# Mutating a minibinder against a bacterial NlpC/P60 protein

The target was a bacterial NlpC/P60 domain-containing protein, possibly a single domain of it. Its binding site spanned helices, strands and loops, with a hydrophobic patch bordered by charged side chains.

Target sequence: MNELAKEFRHYAFLLVDADQGYEWGKESPYGTDCSGTICYPLIKMGYYIRTTADELYRKIFTRLVSEKNELDLDRILAVFYVAKKSWTKLSGQKMPAGTVRHVTPVIGRYCVIDADWKRDWIIVKTAKEVRTRFESLGADAVWRELNVENTKKYSGKIFHSPDPEILDLLK

Starting binder, 68 residues: MYTREERRRLLKMLGLPMTREEFEAHLAQVEEIDALDPDDEEEMDRLFNELRDLFDRFADRRIDAALA

The two are predicted to dock like this:
Amino acid sequence: MNELAKEFRHYAFLLVDADQGYEWGKESPYGTDCSGTICYPLIKMGYYIRTTADELYRKIFTRLVSEKNELDLDRILAVFYVAKKSWTKLSGQKMPAGTVRHVTPVIGRYCVIDADWKRDWIIVKTAKEVRTRFESLGADAVWRELNVENTKKYSGKIFHSPDPEILDLLK
Amino acid sequence: MYTREERRRLLKMLGLPMTREEFEAHLAQVEEIDALDPDDEEEMDRLFNELRDLFDRFADRRIDAALA
């Protein structure tokens, strides 16, 4: 786990440095839920998963994490921002309460990577500031850990991207 | 020294990804932040801003080296 968690952070940091990962963090195949900030590191690690933040929440990051003192950096963690009320995507699609509208990979006890589509960039933020923003929009911040067994199980089976750059990674 | 847009364009065009040494430096800085008392907001802000600044400085340094 230590080596795997360090590898995940490495690829997450590459997204910040305005490298080739910029496009990954901005869009997902199903809208602007920033799931690419999770999928890019996973794919670079050899786990071919490309899907929505909601499906990551339900199938991949299935291990529960207490908010108190269990932010162990030897773990692969992400924060999911789960809507308390129905909401509307930029596309106009209405989404029910309980769906995930945003996700951020955890890179430290207080630090996350955030795809800020409003500013068109991927940047390091405090977990507190992103949590505060999404709570003001009617979502709960939920910490989850990667289920490695599920990730292996679904690798190559949940892949939904028309992006040519991502498709090249599969070849 | 470079604007954010210039930096992004140059890093991509020149193929200058973060080095392993730079990653380790960022990781060490995150570990320093992790050791803070969450109630020490002033030190949290200071170290967090330093983390952001270091990303920019490392990127600028790689670009400068490549263009020399």
């Amino acid at each position: 786990m230590n080596e795997l968690a360090k590898e995940f952070r490495h690829y997450a940091f590459l997204l910040v440095d305005a490298d080739q990962g910029y496009e990954w963090g901005k869009e997902s195949p199903y809208g602007t839920d920033c799931s690419g900030t999770i999928c890019y590191p996973l794919i670079k690690m050899g786990y071919y998963i490309r899907t929505t933040a909601d499906e990551l929440y339900r199938k991949i990051f299935t291990r529960l994490v207490s908010e108190k003192n269990e932010l162990d950096l030897d773990r692969i963690l992400a924060v999911f921002y789960v809507a308390k009320k129905s909401w509307t995507k930029l596309s106009g699609q209405k989404m029910p309460a309980g769906t995930v509208r945003h996700v951020t990979p955890v890179i430290g006890r207080y630090c996350v990577i955030d795809a800020d589509w409003k500013r068109d960039w991927i940047i390091v933020k405090t977990a507190k500031e992103v949590r505060t923003r999404f709570e003001s929009l009617g979502a709960d911040a939920v910490w989850r850990e990667l289920n490695v067994e599920n990730t292996k199980k679904y690798s190559g089976k949940i892949f939904h991207s028309p992006d040519p750059e991502i498709l090249d990674l599969l070849k | 020294m470079y604007t954010r847009e210039e930096r992004r364009r140059l890093l991509k065009m020149l193929g200058l990804p973060m080095t392993r040494e730079e990653f380790e430096a960022h990781l060490a800085q995150v570990e320093e932040i992790d050791a803070l008392d969450p109630d020490d907001e002033e030190e949290m802000d200071r170290l967090f801003n330093e983390l952001r600044d270091l990303f920019d400085r490392f990127a600028d340094r790689r670009i400068d080296a490549a263009l020399a």

All structures and binding effects described here were predicted by a model, and none is an experimental finding.

At the start, binder helices 2 and 3 covered the patch around target F13, V16, C111 and V124, while helix 1 reached toward target D120 and W121. Each candidate was compared with the parent, the best design up to that point. Below, residues belong to the binder unless labelled as the target's.

1. I33F with F55A was predicted to give a much worse binder. In helix 3, F55 had rested against target F13, V16 and V124, whereas alanine only grazed target D17. Position 33 in helix 2 still met target C111, so removing an aromatic ring from the hydrophobic patch seemed the likelier cost.

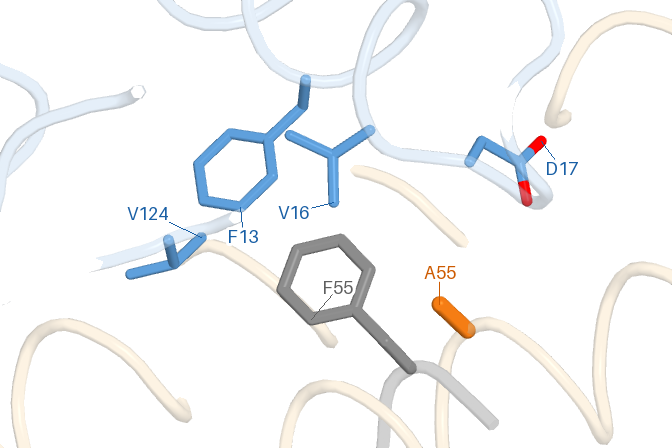
F55A beside target F13, V16, D17 and V124, with the old side chain gray, the new one orange and target residues blue. These views use one predicted model apiece and draw its polar contacts as dashes; the text follows the consensus of the predictions, so the two can differ.

2. When R8M and L27E were applied, computed binding fell sharply. R8 in helix 1 had touched target Y22 and hydrogen-bonded to the backbone of target D120; methionine, unable to donate that bond, leaned on target W121. In helix 2, position 27 lost contact with target K6, as did the E24 salt bridge. Placing an acid near a lysine did not guarantee a charge pair.

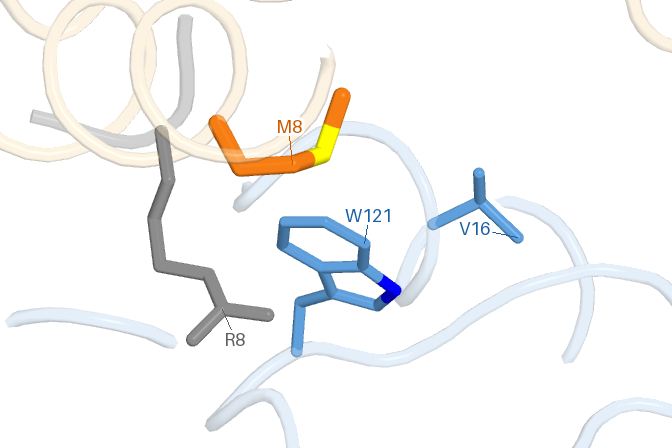
R8M with target V16 and W121, the old binder overlaid on the new pose.

3. The R20Q, D37V candidate was expected to bind far less tightly than the parent. R20 in helix 2 had lain against target H10 and hydrogen-bonded to it. Glutamine removed a positive charge close to target K6 but gave up the histidine contact, perhaps a poor trade. Loop position 37 only brushed target Y110 either way.

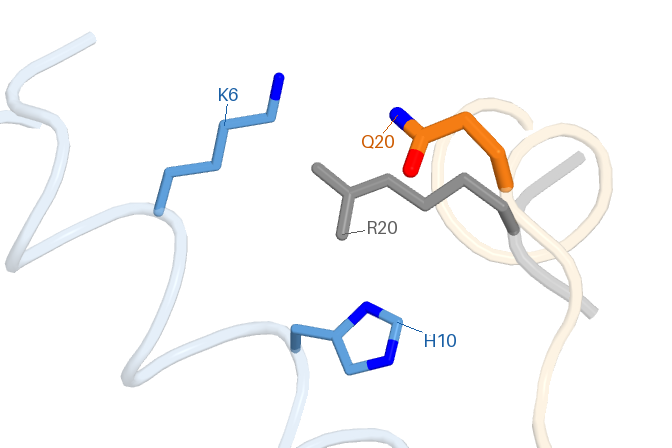
R20Q near target K6 and H10.

4. In silico, L27S with R52E lowered affinity. Serine no longer reached target K6. R52 in helix 3 had lain along target I123 and hydrogen-bonded to the backbone of target V124, while the shorter glutamate, lacking arginine's donor groups, hardly met either. Both losses may have contributed.

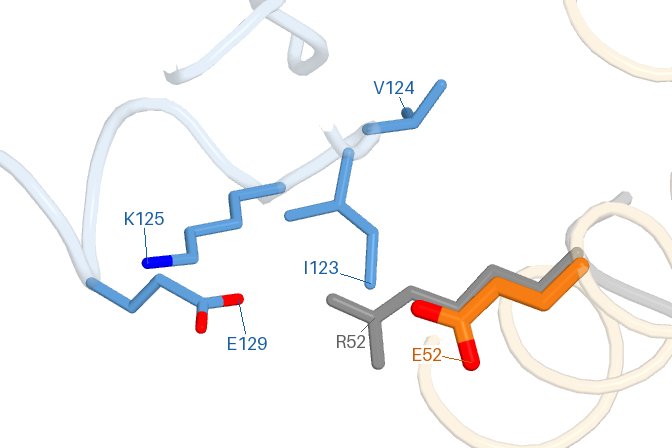
R52E beside target I123, V124, K125 and E129.

5. Adding V30E and D34N to helix 2 made predicted binding much weaker. V30 had made only glancing contact; glutamate formed a salt bridge with target R9 and a hydrogen bond to the backbone of target G108. N34 kept the aspartate's contacts, though I33 left target C111. The contacts explained this poorly, but partly burying a charge against target I107 may have been costly.

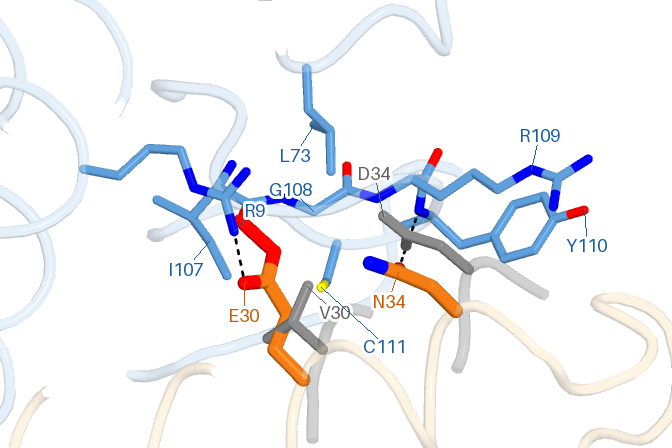
V30E and D34N among target R9, I107, G108 and R109.

6. With D34S and F55L, modelled recognition of the target deteriorated. Serine kept the hydrogen bond to the backbone of target R109 but no longer pressed on target G108. Leucine only skimmed target F13, V16 and V124, suggesting that position 55 needed bulk as well as hydrophobicity.

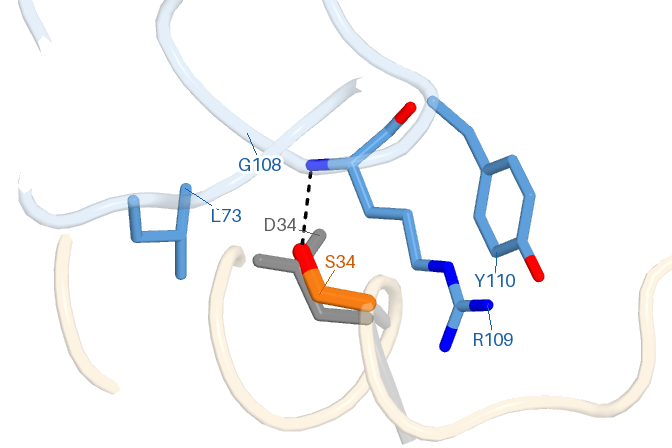
D34S beside target L73, G108, R109 and Y110.

7. M1R with D34N yielded what was predicted to be a far poorer binder. Position 1 had no lasting target contact before or after. N34 stayed against target G108 and R109, but its hydrogen bond moved from the backbone of target R109 to that of target Y110. Losing a negative charge beside an arginine may have mattered, although such a small rearrangement did not account for the size of the drop.

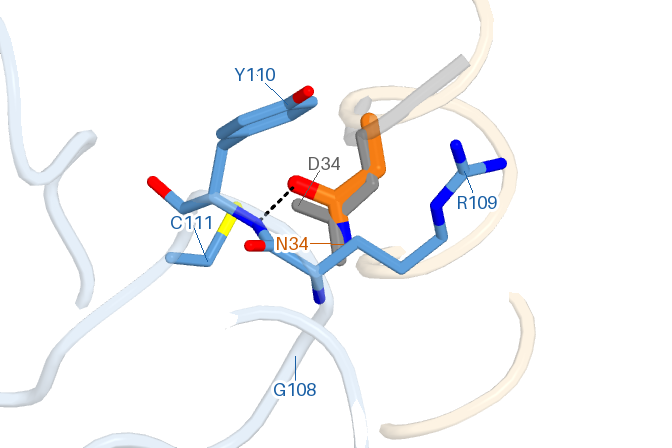
D34N with target G108, R109, Y110 and C111, the old binder overlaid on the new pose.

8. Once V30L and A59R were applied, computed binding went up. The longer leucine settled against target F13, I107 and C111, where valine had fallen short. In helix 3, A59 had scarcely reached target D17; arginine hydrogen-bonded to the backbones of target V16 and D17. Fuller hydrophobic packing, the new polar contacts or both could have helped. This candidate became the parent.

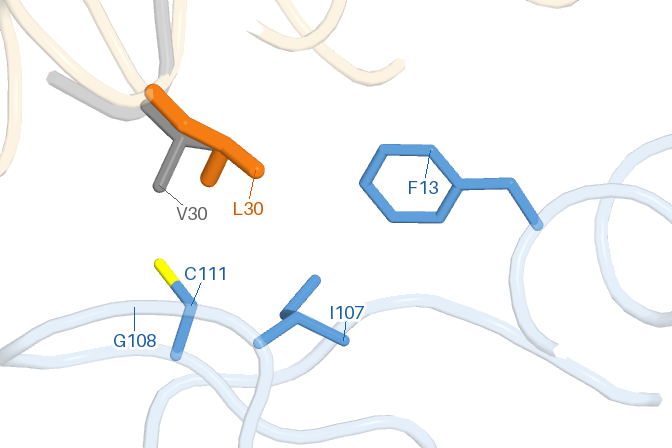
V30L among target F13, I107, G108 and C111.

9. The E24R, D34S candidate was predicted to hold the target much less tightly than the new parent. Reversing the charge at position 24 in helix 2 removed its salt bridge with target K6, as expected for an arginine facing a lysine. S34 again kept its bond to the backbone of target R109 while losing target G108.

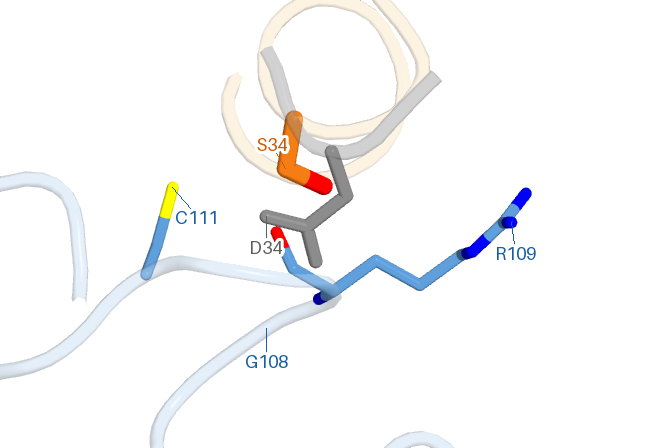
D34S with target G108, R109 and C111, the old binder overlaid on the new pose.

10. In the model, R59I with R62E greatly lowered affinity. In the parent, both helix 3 arginines had engaged target D17, R59 by hydrogen bonding to its backbone and R62 through a salt bridge. The candidate could not be placed reliably, so its contacts were unknown. Plausibly, replacing these donors with a hydrocarbon and an acid left the target's aspartate poorly matched.

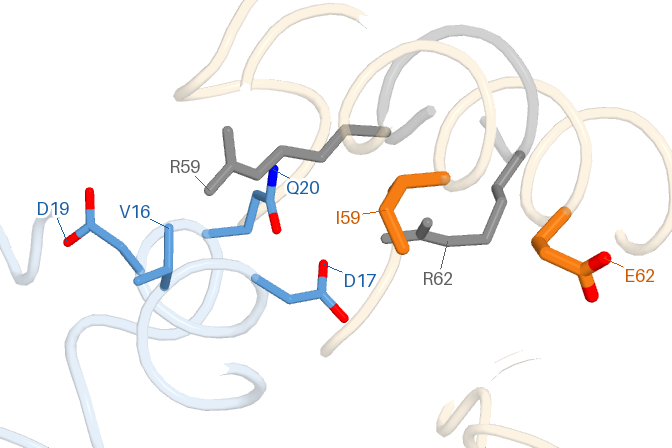
R59I and R62E with target V16, D17, D19 and Q20.

11. Adding G15N and F48M made predicted binding tighter. Loop position 15 had no persistent target contact in either form. In helix 3, methionine met target C111, V124, K125 and T126, just as phenylalanine had. Nearby, M44 gained contact with target T126 and R52 a salt bridge with target E129, so the flexible side chain may have let the helix settle. Neither mutation was tested alone, and both passed into the new parent.

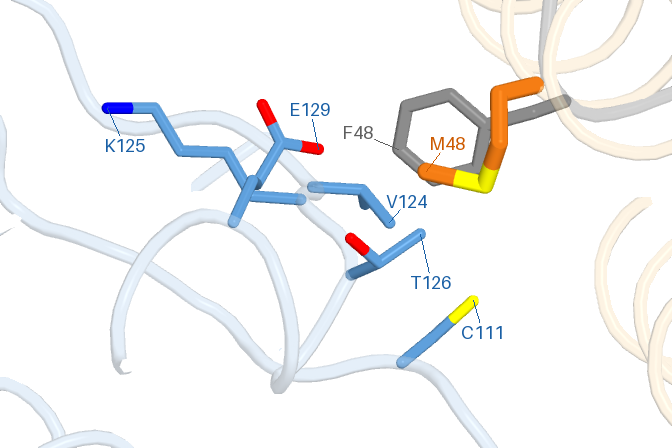
F48M beside target C111, V124, K125, T126 and E129.

12. With L30V and E32K, modelled recognition stayed about the same. Valine kept target I107 but lost target F13 and C111, while I33 regained the latter. Position 32 in helix 2 remained off the interface. Leucine at 30 therefore looked dispensable in this background, unless E32K offset its loss. The parent was retained.

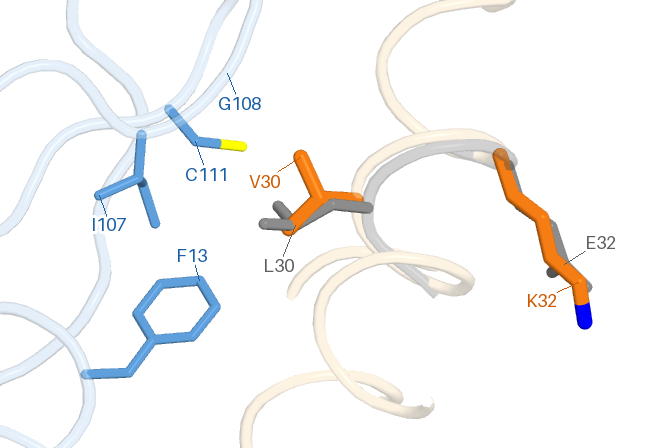
L30V and E32K with target F13, I107, G108 and C111.

13. R4A with D34N was predicted to make a worse binder. R4 in helix 1 had formed a salt bridge with target D19, bonded to the backbone of target D120 and rested on target W121. Alanine did none of this, and N34 held target R109 but not G108. The binder shifted and M18 left target L14 and D17, consistent with R4 helping to set the pose.

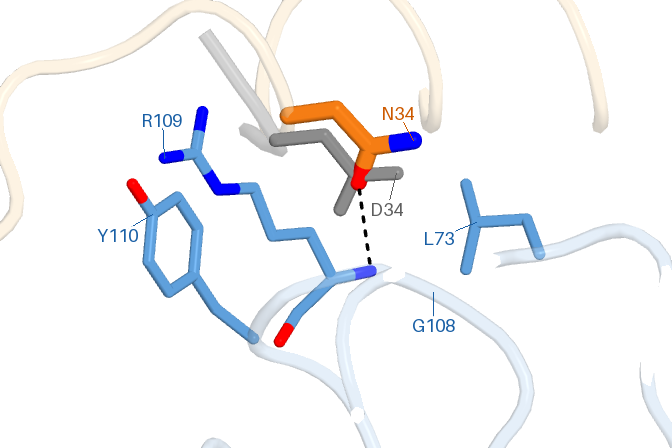
D34N near target L73, G108, R109 and Y110.

14. When M18Y and F23R were applied, computed binding dropped steeply. F23 in helix 2 had nestled among target K6, R9, H10 and F13; arginine met only target H10 and L14. At loop position 18, tyrosine also lost target F13, and the pose moved. A positive side chain probably suited neither that aromatic ring nor its basic neighbours.

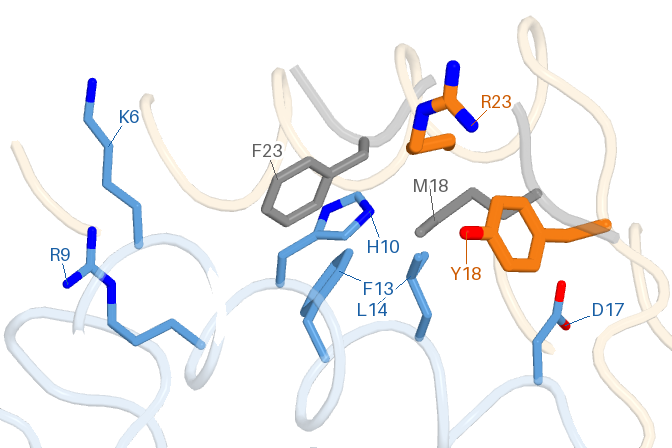
M18Y and F23R among target K6, R9, H10, F13, L14 and D17.

15. The H26F, D34L candidate was expected to bind far more loosely than the parent. H26 in helix 2 had touched target F13, but phenylalanine found no stable partner. L34 moved to target C111, abandoning target G108 and the hydrogen bond to target R109, which a leucine side chain cannot make. Extra hydrophobicity apparently could not replace well-placed contacts.

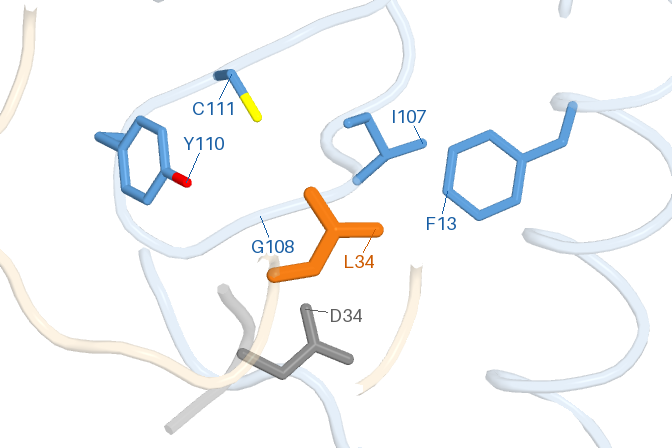
D34L with target I107, G108, Y110 and C111, the old binder overlaid on the new pose.

16. In silico, R8L with M18D cut affinity severely. In this parent, R8 had hydrogen-bonded with target D19 and Q20 and paired with target D120; leucine merely grazed target E165. M18 had covered target F13, L14 and D17, whereas aspartate lost the first and brought a probably repulsive charge close to the last. The binder shifted, and R4 lost its contacts too.

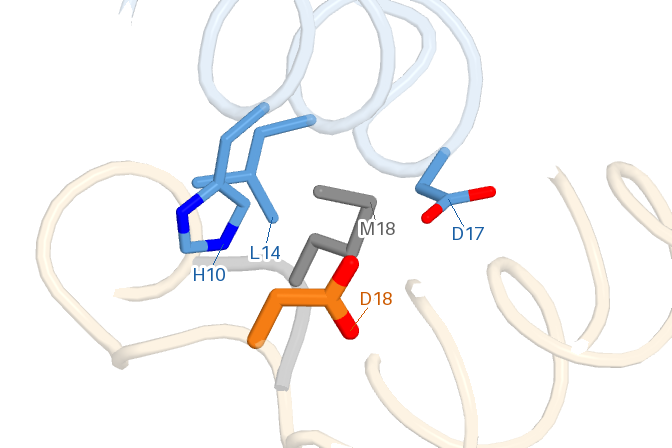
M18D with target H10, L14 and D17, the old binder overlaid on the new pose.

17. Adding H26Q and L30P made predicted binding far weaker. Both original residues had rested on target F13, with L30 also reaching target I107 and C111. No trustworthy pose emerged for comparison. Proline lacks the backbone NH that a helix relies on, so distortion of helix 2 was a reasonable suspicion.

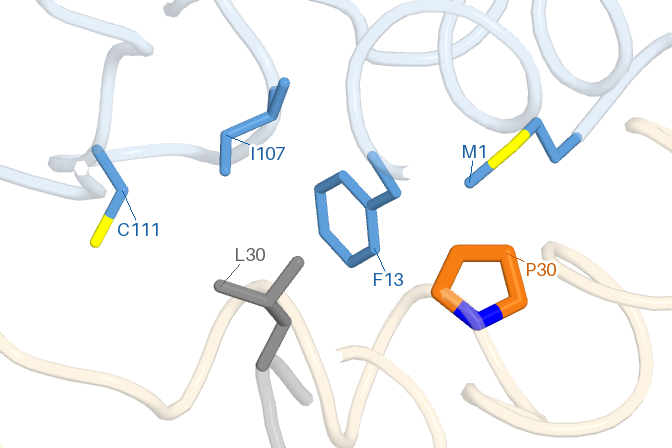
L30P with target M1, F13, I107 and C111, the candidate overlaid on the parent's pose.

18. With R4Y and R8L, modelled recognition declined. The helix 1 arginines had formed salt bridges with target D19 and D120, which neutral replacements could not do. In a shifted pose, Y4 lay against target E165 and L8 had no consistent contact. New interactions, including R7 with target D163 and L11 with target L169, seemingly did not compensate.

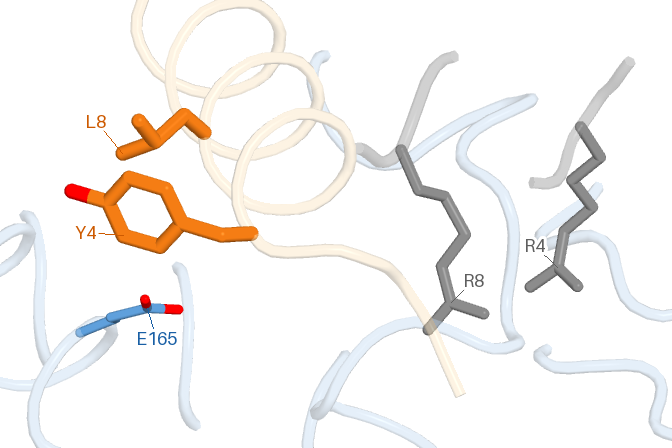
R4Y and R8L with target E165, the old binder overlaid on the new pose.

19. M18Q with E24D was predicted to give a poorer binder. Polar glutamine kept the contacts with target D17 but lost hydrophobic target F13 and L14. Aspartate preserved the charge at position 24 yet lost the salt bridge with target K6, probably because it is one methylene shorter than glutamate.

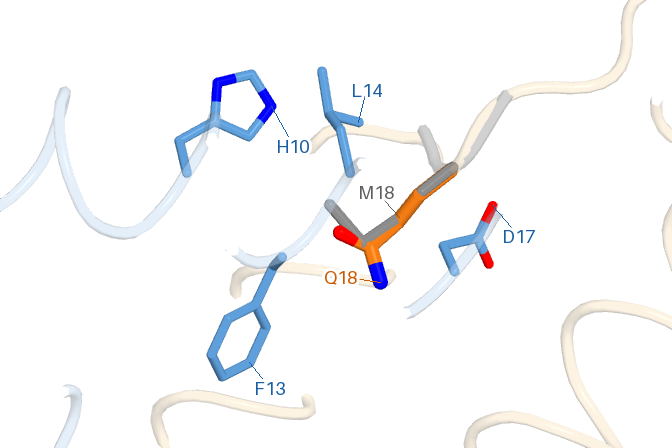
M18Q beside target H10, F13, L14 and D17.

The best design overall was candidate 11, which carried G15N, V30L, F48M and A59R. It was predicted to bind better than the start, and its interface was modelled with confidence.

Final sequence: MYTREERRRLLKMLNLPMTREEFEAHLAQLEEIDALDPDDEEEMDRLMNELRDLFDRFRDRRIDAALA

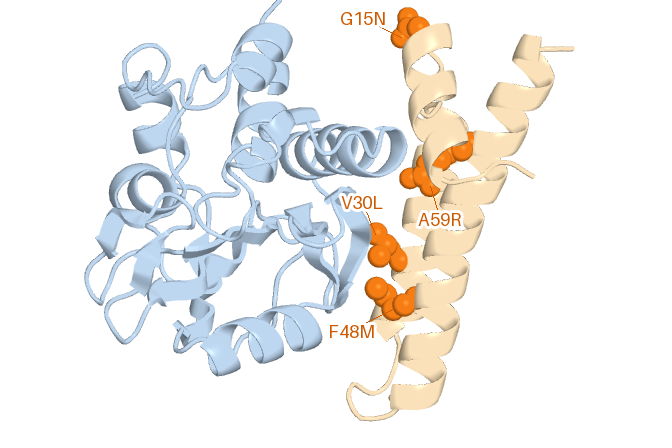
The whole final complex, with the target pale blue, the binder pale orange and side chains that differ from the start as orange spheres.

The predictions favored a binder that covered target F13 and its hydrophobic neighbours with methionine at 18 and aromatic rings at 23 and 55. Leucine or valine served at 30, and the best design placed methionine at 48 against target C111 and V124. Around this centre, they favored matched charges with enough reach: arginines at 4 and 8 for target D19 and D120, at 59 and 62 for target D17, and at 52 for target E129 and the backbone of target V124, plus glutamate at 24 for target K6. They also favored keeping R20 against target H10 and D34 beside target G108 and R109. Every candidate that replaced D34 fared worse, although mutations always came in pairs, so each single-position preference remained an inference.

The predictions argued against shrinking F55, putting charged or polar side chains on the hydrophobic patch, placing proline within helix 2, and neutralizing, reversing or shortening the side chains that formed salt bridges at the rim.